# Nanobody variants against a Staphylococcus GrpB family protein

The target, a GrpB family protein from Staphylococcus: MEIEVQLYQKQWPILFEIEKSNIKAILSEEVIKIHHIGSTAVENLKAKPIIDMLVVVNKIEKIDDYNEVLMSLGYTSLGENGITGRRFFIKGENPRTHHIHIFQQDKIYEITRHIAVRDYLRKFEKIAREYEQLKEQLAQHFPDDRQNYCDGKEPFMKKLEQDALTWYLN

The starting nanobody (VHH), numbered sequentially along its chain: EVQLVESGGGLVQPGGSLTLSCAASGFTFRLFSMAWYRQAPGKKRELVAAITLDGRPLYMDSVKGRFTISRDNAKNSVYLQMNSLRAEDTAVYYCARINLVSGLPDSWGQGTLVTVSS

Co-folded model of the target and the binder:
């Protein structure tokens, strides 16, 4: 089942660090910083076991030159995939294991909103529980319907992002 | 053929120390992250520590501060220095190579038994 929310796994930070090293070896001087983001970056939060990575780079257009090398690590390029200025990669067939979101360093809003949501969920346990409960309910109702699962999360995620940015930026 | 051969297990008293070694062959060792896993009787095999291809050690909380993982690329070897051993550390310890595509183990050694007993 591709939509499976699991108890937090303590090895998720280690899996992130391992893949971070692989990505740094490939992208070398283009990488400024790699962040663990998404639900697997929040301790004790149930999540789909997908390691989301935010990679900040010098020049986003140079990342297109690395598509084939990233493919050799098992990544599929999805281009911008709905967010202008992003390069989005996925790894793993069934199950999905990693997502990479790559942004140029001057994409301050995009970088900040991902980090802010992560830090907000780390800080506010009650909000993390509400998000967790919503994800569990949606996975139960739509166990093999990724579109409806994602649509059901969207209103919560929009408010979460607004609240997180307000908190993060004061 | 990928081969991983663990050694160094044995019987030790609580608070004691052991060093496990893993000799690797059949692949370009320096290009892979490596890990130690353990399996206690009746339990699932669990990650203990990993070391990235560029030499960064990573530890599960249960062993952080007591265990040290290291690698020697010239000898194609991975080591696990285990200090302050506890009864809960009793397990068969396995060396593993981390698959570049999946990010999960794809090759295992046969294991070496560590028994911590008073």
């Amino acid at each position: 089942m591709e939509i499976e929310v699991q108890l937090y796994q303590k090895q998720w930070p280690i899996l992130f660090e391992i893949e971070k090293s692989n990505i740094k070896a490939i992208l070398s001087e283009e990488v400024i910083k790699i962040h663990h983001i998404g639900s697997t970056a929040v301790e004790n939060l149930k999540a789909k076991p997908i390691i989301d990575m935010l990679v900040v780079v010098n020049k986003i257009e140079k990342i297109d030159d690395y598509n084939e090398v990233l493919m050799s690590l098992g990544y599929t390029s999805l281009g911008e995939n709905g967010i202008t200025g992003r390069r989005f990669f996925i790894k793993g067939e069934n199950p999905r294991t990693h997502h990479i979101h790559i942004f140029q360093q001057d994409k301050i809003y995009e970088i900040t909103r991902h980090i802010a949501v992560r830090d907000y969920l780390r800080k506010f346990e009650k909000i993390a529980r509400e998000y967790e409960q919503l994800k569990e309910q949606l996975a139960q109702h739509f166990p093999d319907d990724r579109q409806n699962y994602c649509d059901g999360k969207e209103p919560f995620m929009k408010k979460l992002e607004q609240d997180a940015l307000t908190w993060y930026l004061n | 053929e990928v081969q991983l051969v663990e050694s160094g297990g044995g019987l030790v008293q609580p608070g004691g120390s052991l060093t496990l070694s893993c000799a690797a062959s059949g692949f370009t060792f320096r290009l892979f992250s490596m890990a130690w896993y353990r399996q206690a009787p009746g339990k699932k095999r669990e990650l203990v520590a990993a070391i990235t291809l560029d030499g960064r050690p990573l530890y599960m909380d249960s062993v952080k501060g007591r265990f040290t993982i290291s690698r020697d690329n010239a000898k194609n070897s991975v080591y696990l220095q285990m200090n302050s051993l506890r009864a809960e550390d009793t397990a068969v310890y396995y060396c593993a190579r981390i698959n570049l595509v999946s990010g999960l183990p794809d090759s295992w050694g046969q294991g070496t038994l560590v028994t911590v007993s008073s």

The site centers on a target helix carrying Gln11, Ile14, Glu17 and Ser21. The binder's framework residues Leu47 and Met60 rest against Ile14, while its CDR2 loop covers Ile14, Glu17 and Ser21. CDR3 reaches a second patch, around target Leu73 and Lys91.

All structures and binding changes here come from a model's assessment of each interface, not from measurement.

## L53I

This mutant is predicted to bind better than the start. Leu53 in CDR2 only grazes target Asn22, whereas isoleucine packs against Ser21, perhaps because branching nearer the backbone suits the helix surface. Binder Asp61 also loses a close approach to the like-charged target Glu43. L53I is carried forward.

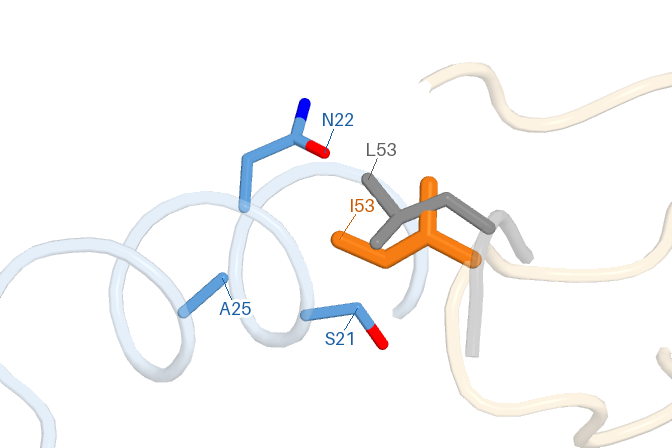
L53I beside target Ser21, Asn22 and Ala25, with the old side chain gray, the new one orange and target residues blue. These views use one predicted model apiece and draw its polar contacts as dashes; a bond that most other predictions lack is treated as absent in the text.

## L100E+S102L

The calculation strongly disfavors this pair. In the best design so far, CDR3's Leu100 touches target Leu73 and makes a backbone hydrogen bond to Lys91, while Ser102 skims Lys91 and Thr97. The mutant cannot be placed reliably. A charge beside Leu73 or extra bulk at position 102 could be responsible, but the two changes cannot be separated.

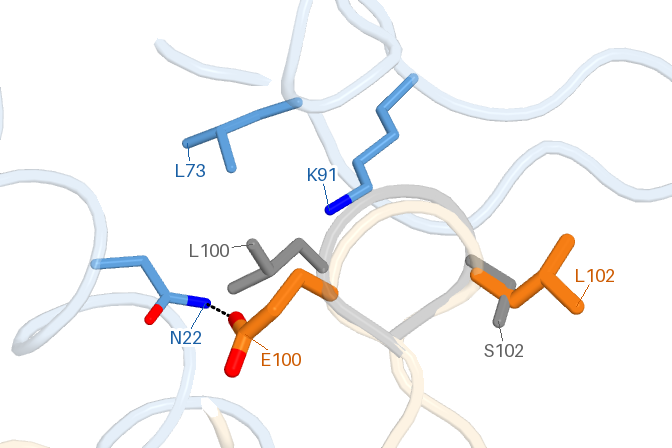
L100E+S102L with target Asn22, Leu73 and Lys91.

## V101P

Proline here is expected to reduce affinity. The backbone of Val101 in CDR3 hydrogen bonds to target Lys91. Proline loses that bond and only brushes the surrounding patch, plausibly because its ring restricts the backbone and removes the amide hydrogen. A new contact between binder Ala50 and target Ile18 does not compensate.

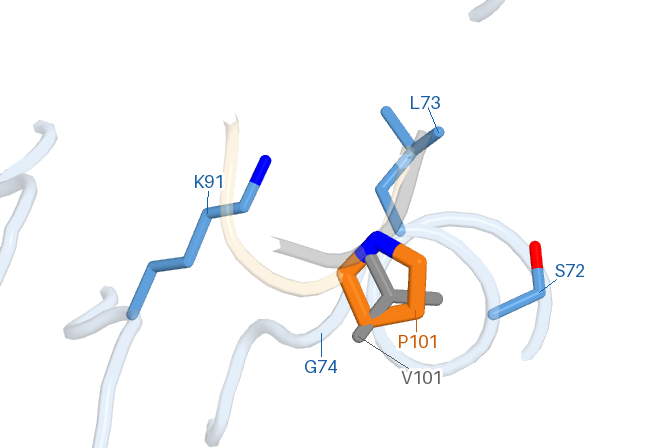
V101P with target Ser72, Leu73, Gly74 and Lys91.

## S33M

Predicted binding is far worse. Ser33 in CDR1 sits just within reach of target Ile18 and Asn22, and with methionine the model finds no dependable arrangement of the complex. There may be too little room against the helix for a long side chain.

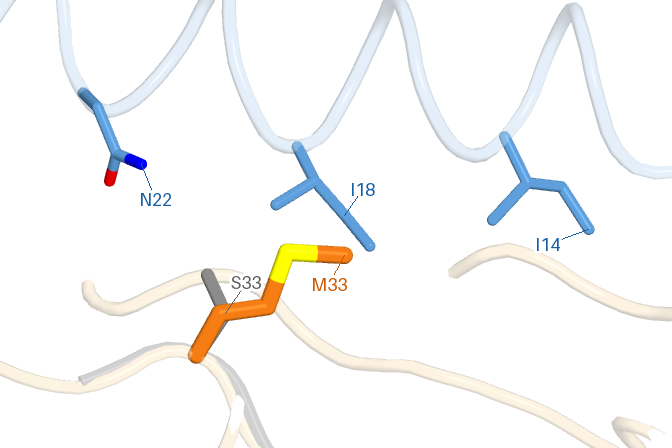
S33M laid onto the earlier design's pose, with target Ile14, Ile18 and Asn22.

## V101M

Expected affinity is essentially unchanged. Methionine lies against target Leu73 and Gly74 but lacks valine's backbone hydrogen bond to Lys91, so the added packing may simply offset the lost bond. Valine stays.

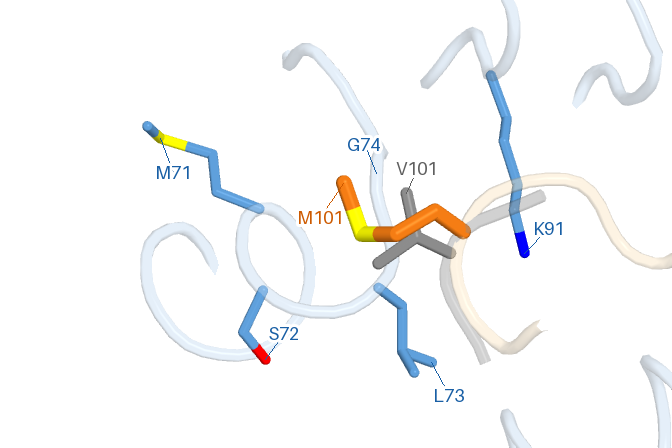
V101M with target Met71, Ser72, Leu73, Gly74 and Lys91.

## T52L

This change is heavily disfavored by the calculation. Thr52 in CDR2 sits against target Ser21, and the leucine mutant has no trustworthy placement. Leucine is larger and lacks a hydroxyl, so it may fit poorly this close to the helix.

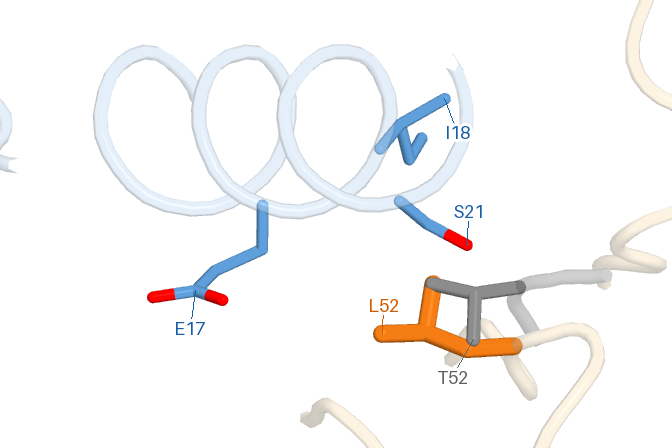
T52L with target Glu17, Ile18 and Ser21.

## T52H

Histidine is also predicted to bind far worse. Where threonine makes a defined contact with target Ser21, the mutant leaves the whole binding geometry uncertain. Polarity alone seems insufficient here, and the rigid ring may crowd the helix.

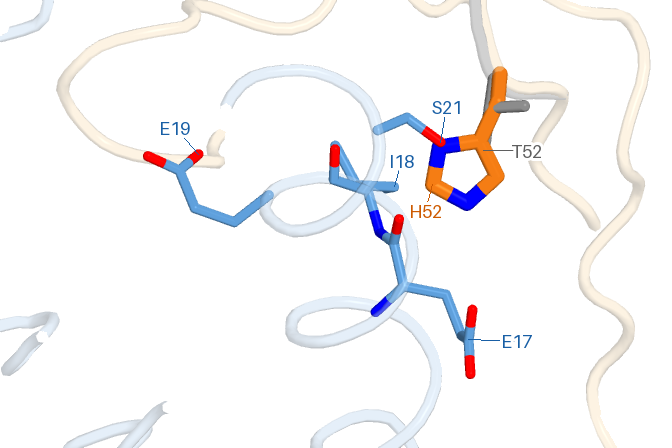
T52H laid onto the earlier design's pose, with target Glu17, Ile18, Glu19 and Ser21.

## I53D

A large loss of affinity is expected. Ile53 offers target Ser21 a nonpolar surface, while aspartate brings a charge that is costly to shield from water. That explanation is tentative, since the mutant complex is not modelled with confidence.

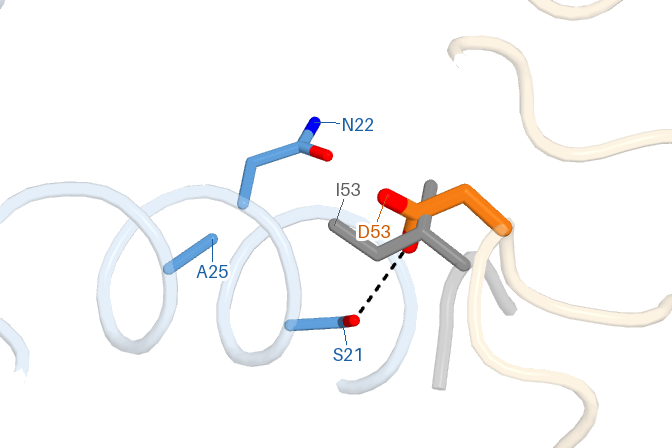
I53D with target Ser21, Asn22 and Ala25.

## V101I

The calculation has no clear preference between these residues. Isoleucine keeps the backbone hydrogen bond to target Lys91 and adds contact with Leu73. It branches as valine does and probably supports the same loop shape, but its extra carbon brings no evident benefit. Valine is retained.

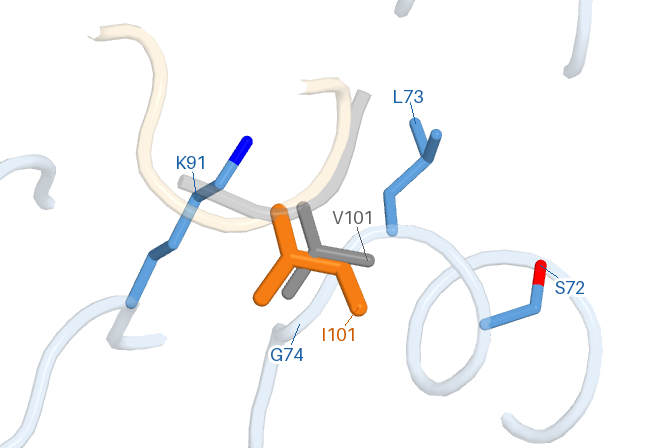
V101I with target Ser72, Leu73, Gly74 and Lys91.

## L58P

This mutant is predicted to bind about as well as the best design so far. At this CDR2 position, proline covers target Ile14 and Glu17, as leucine does. Binder Ala50 gains contact with target Ile18, but binder Asp54 and Arg56 lose hydrogen bonds to the helix, and two like-charge pairs draw close. These shifts may cancel, and the change is not kept.

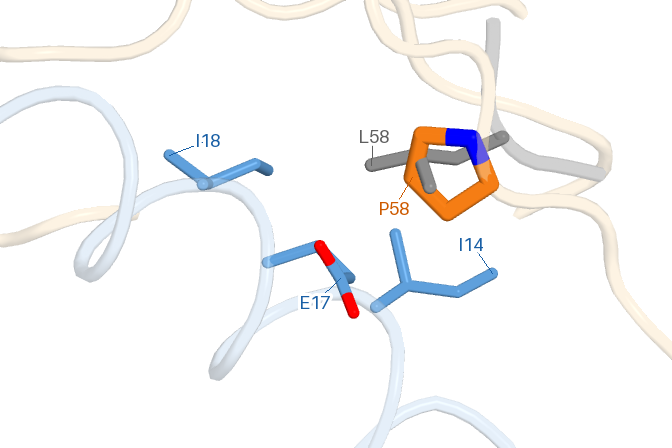
L58P with target Ile14, Glu17 and Ile18.

## R56N+P57G

Together, these CDR2 changes are expected to enhance affinity. Arg56 forms a salt bridge with target Glu17 and hydrogen bonds to its backbone and to Ser21, yet Asn56 scarcely reaches Glu17. Neither residue at position 57 makes steady target contact. Elsewhere, binder Asp61 gains a salt bridge with target Lys10 while nearing Glu43, and binder Asp54 loses its bond to Ser21.

The contacts do not readily explain the gain. Glycine may let the loop relax, but neither change can be credited alone. Both join L53I in the best design so far.

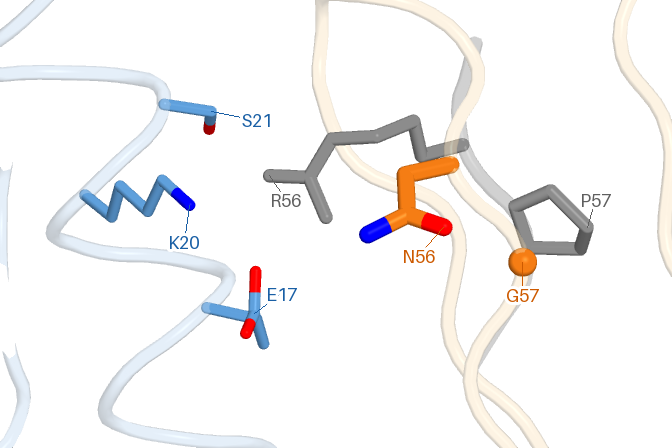
R56N+P57G with target Glu17, Lys20 and Ser21.

## L58P+L100P

Predicted binding holds roughly level. Pro58 preserves the packing against target Ile14 and Glu17, and Pro100 preserves the backbone hydrogen bond to Lys91, presumably through its carbonyl oxygen. Binder Ala50 picks up target Ile18, while binder Asp61 loses its salt bridge with Lys10. Both leucines remain.

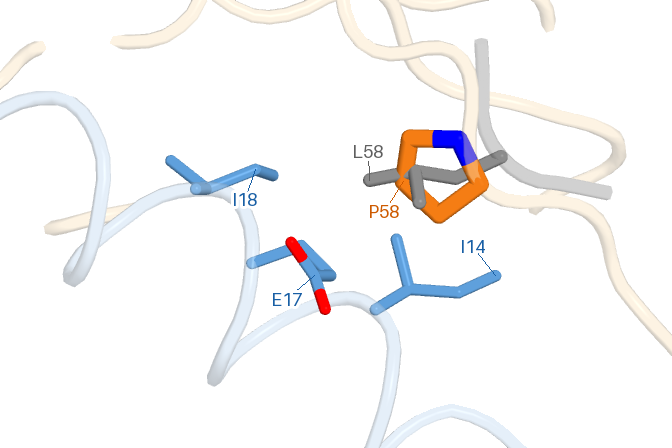
L58P with target Ile14, Glu17 and Ile18.

## T52S

Serine is expected to reduce affinity sharply. It keeps the hydroxyl of Thr52, the residue that rests on target Ser21, but lacks its methyl group, and the model no longer settles on a binding mode. Taken with leucine and histidine, this suggests that the position depends on threonine's compact, branched shape.

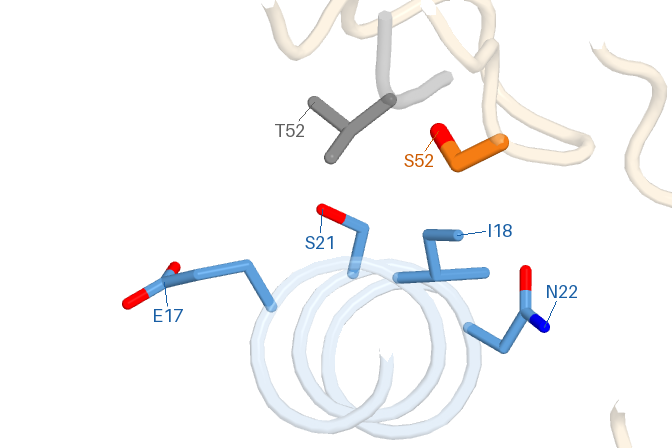
T52S with target Glu17, Ile18, Ser21 and Asn22.

## V101W

Tryptophan is disfavored by the calculation. It retains valine's contact with target Leu73 and the backbone bond to Lys91, and adds Gly74, while binder Ile98 gains contact with target Ile18. These contacts leave the decline unexplained, though the bulky ring might strain CDR3.

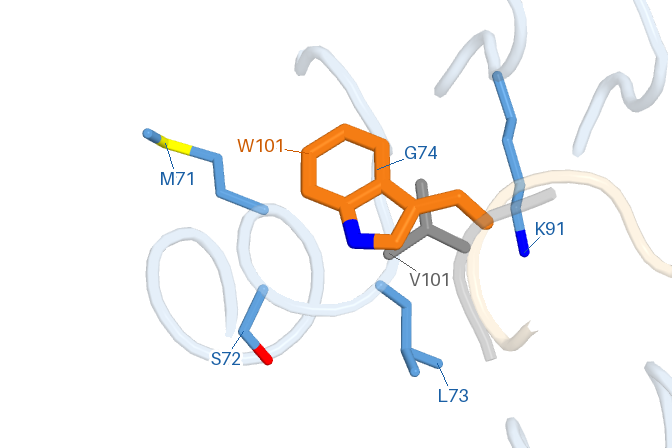
V101W with target Met71, Ser72, Leu73, Gly74 and Lys91.

## G103L

The calculation favors this change. Gly103 in CDR3 hardly meets target Leu15, whereas leucine packs against Glu19, probably using the nonpolar part of that side chain to fill space that glycine leaves open. The close approach of binder Asp61 to target Glu43 also disappears. G103L is kept.

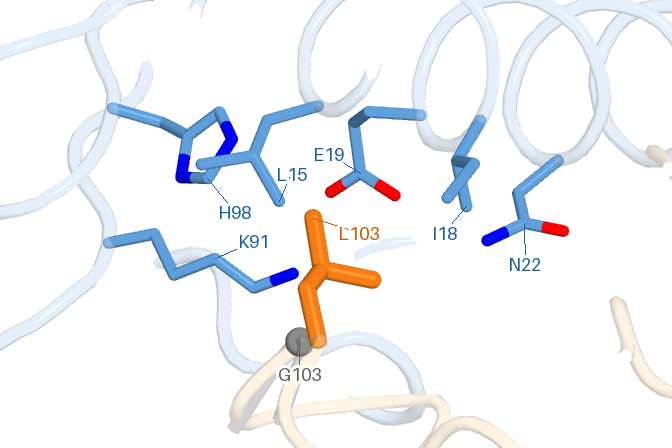
G103L with target Leu15, Ile18, Glu19, Asn22, Lys91 and His98.

## L53I+R56N+P57G+G103L

The best design overall combines these changes. It is predicted to bind far better than the start, and its interface is modelled with confidence.

Its sequence: EVQLVESGGGLVQPGGSLTLSCAASGFTFRLFSMAWYRQAPGKKRELVAAITIDGNGLYMDSVKGRFTISRDNAKNSVYLQMNSLRAEDTAVYYCARINLVSLLPDSWGQGTLVTVSS

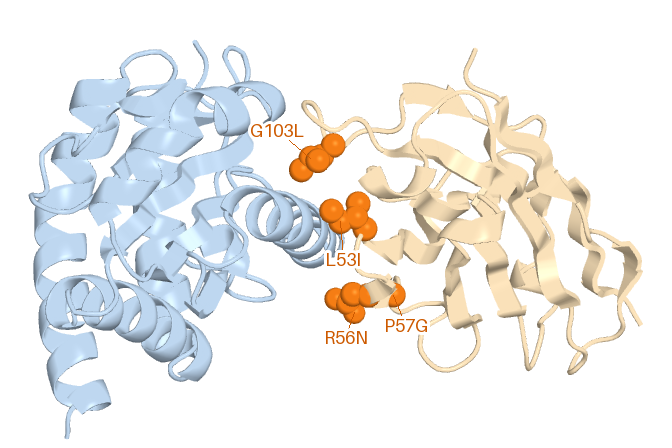
The final complex, with the target pale blue, the binder pale orange and side chains that differ from the start as orange spheres.

## What this target wants from a binder

The predictions favor closely fitted, largely nonpolar packing along the target helix. Binder Leu47, Leu58 and Met60 surround target Ile14, while binder Ser33, Thr52 and Ile53 cover target Ile18 and Ser21. Threonine is preferred at position 52, isoleucine at 53, and leucine over glycine at 103, where it reaches target Glu19. Binder Asp61 adds a salt bridge to target Lys10. Asn56 with Gly57 is favored as a pair, even at the cost of the salt bridge to Glu17.

At the second patch, binder positions 100 and 101 hold target Lys91 through their backbones. Position 101 suits a moderately sized hydrophobic side chain beside target Leu73, with valine, isoleucine and methionine about equal. Proline is tolerated at 58, alone or together with proline at 100.

The predictions argue against methionine at 33, larger or smaller replacements for Thr52, aspartate at 53, proline or tryptophan at 101, and Glu100 combined with Leu102.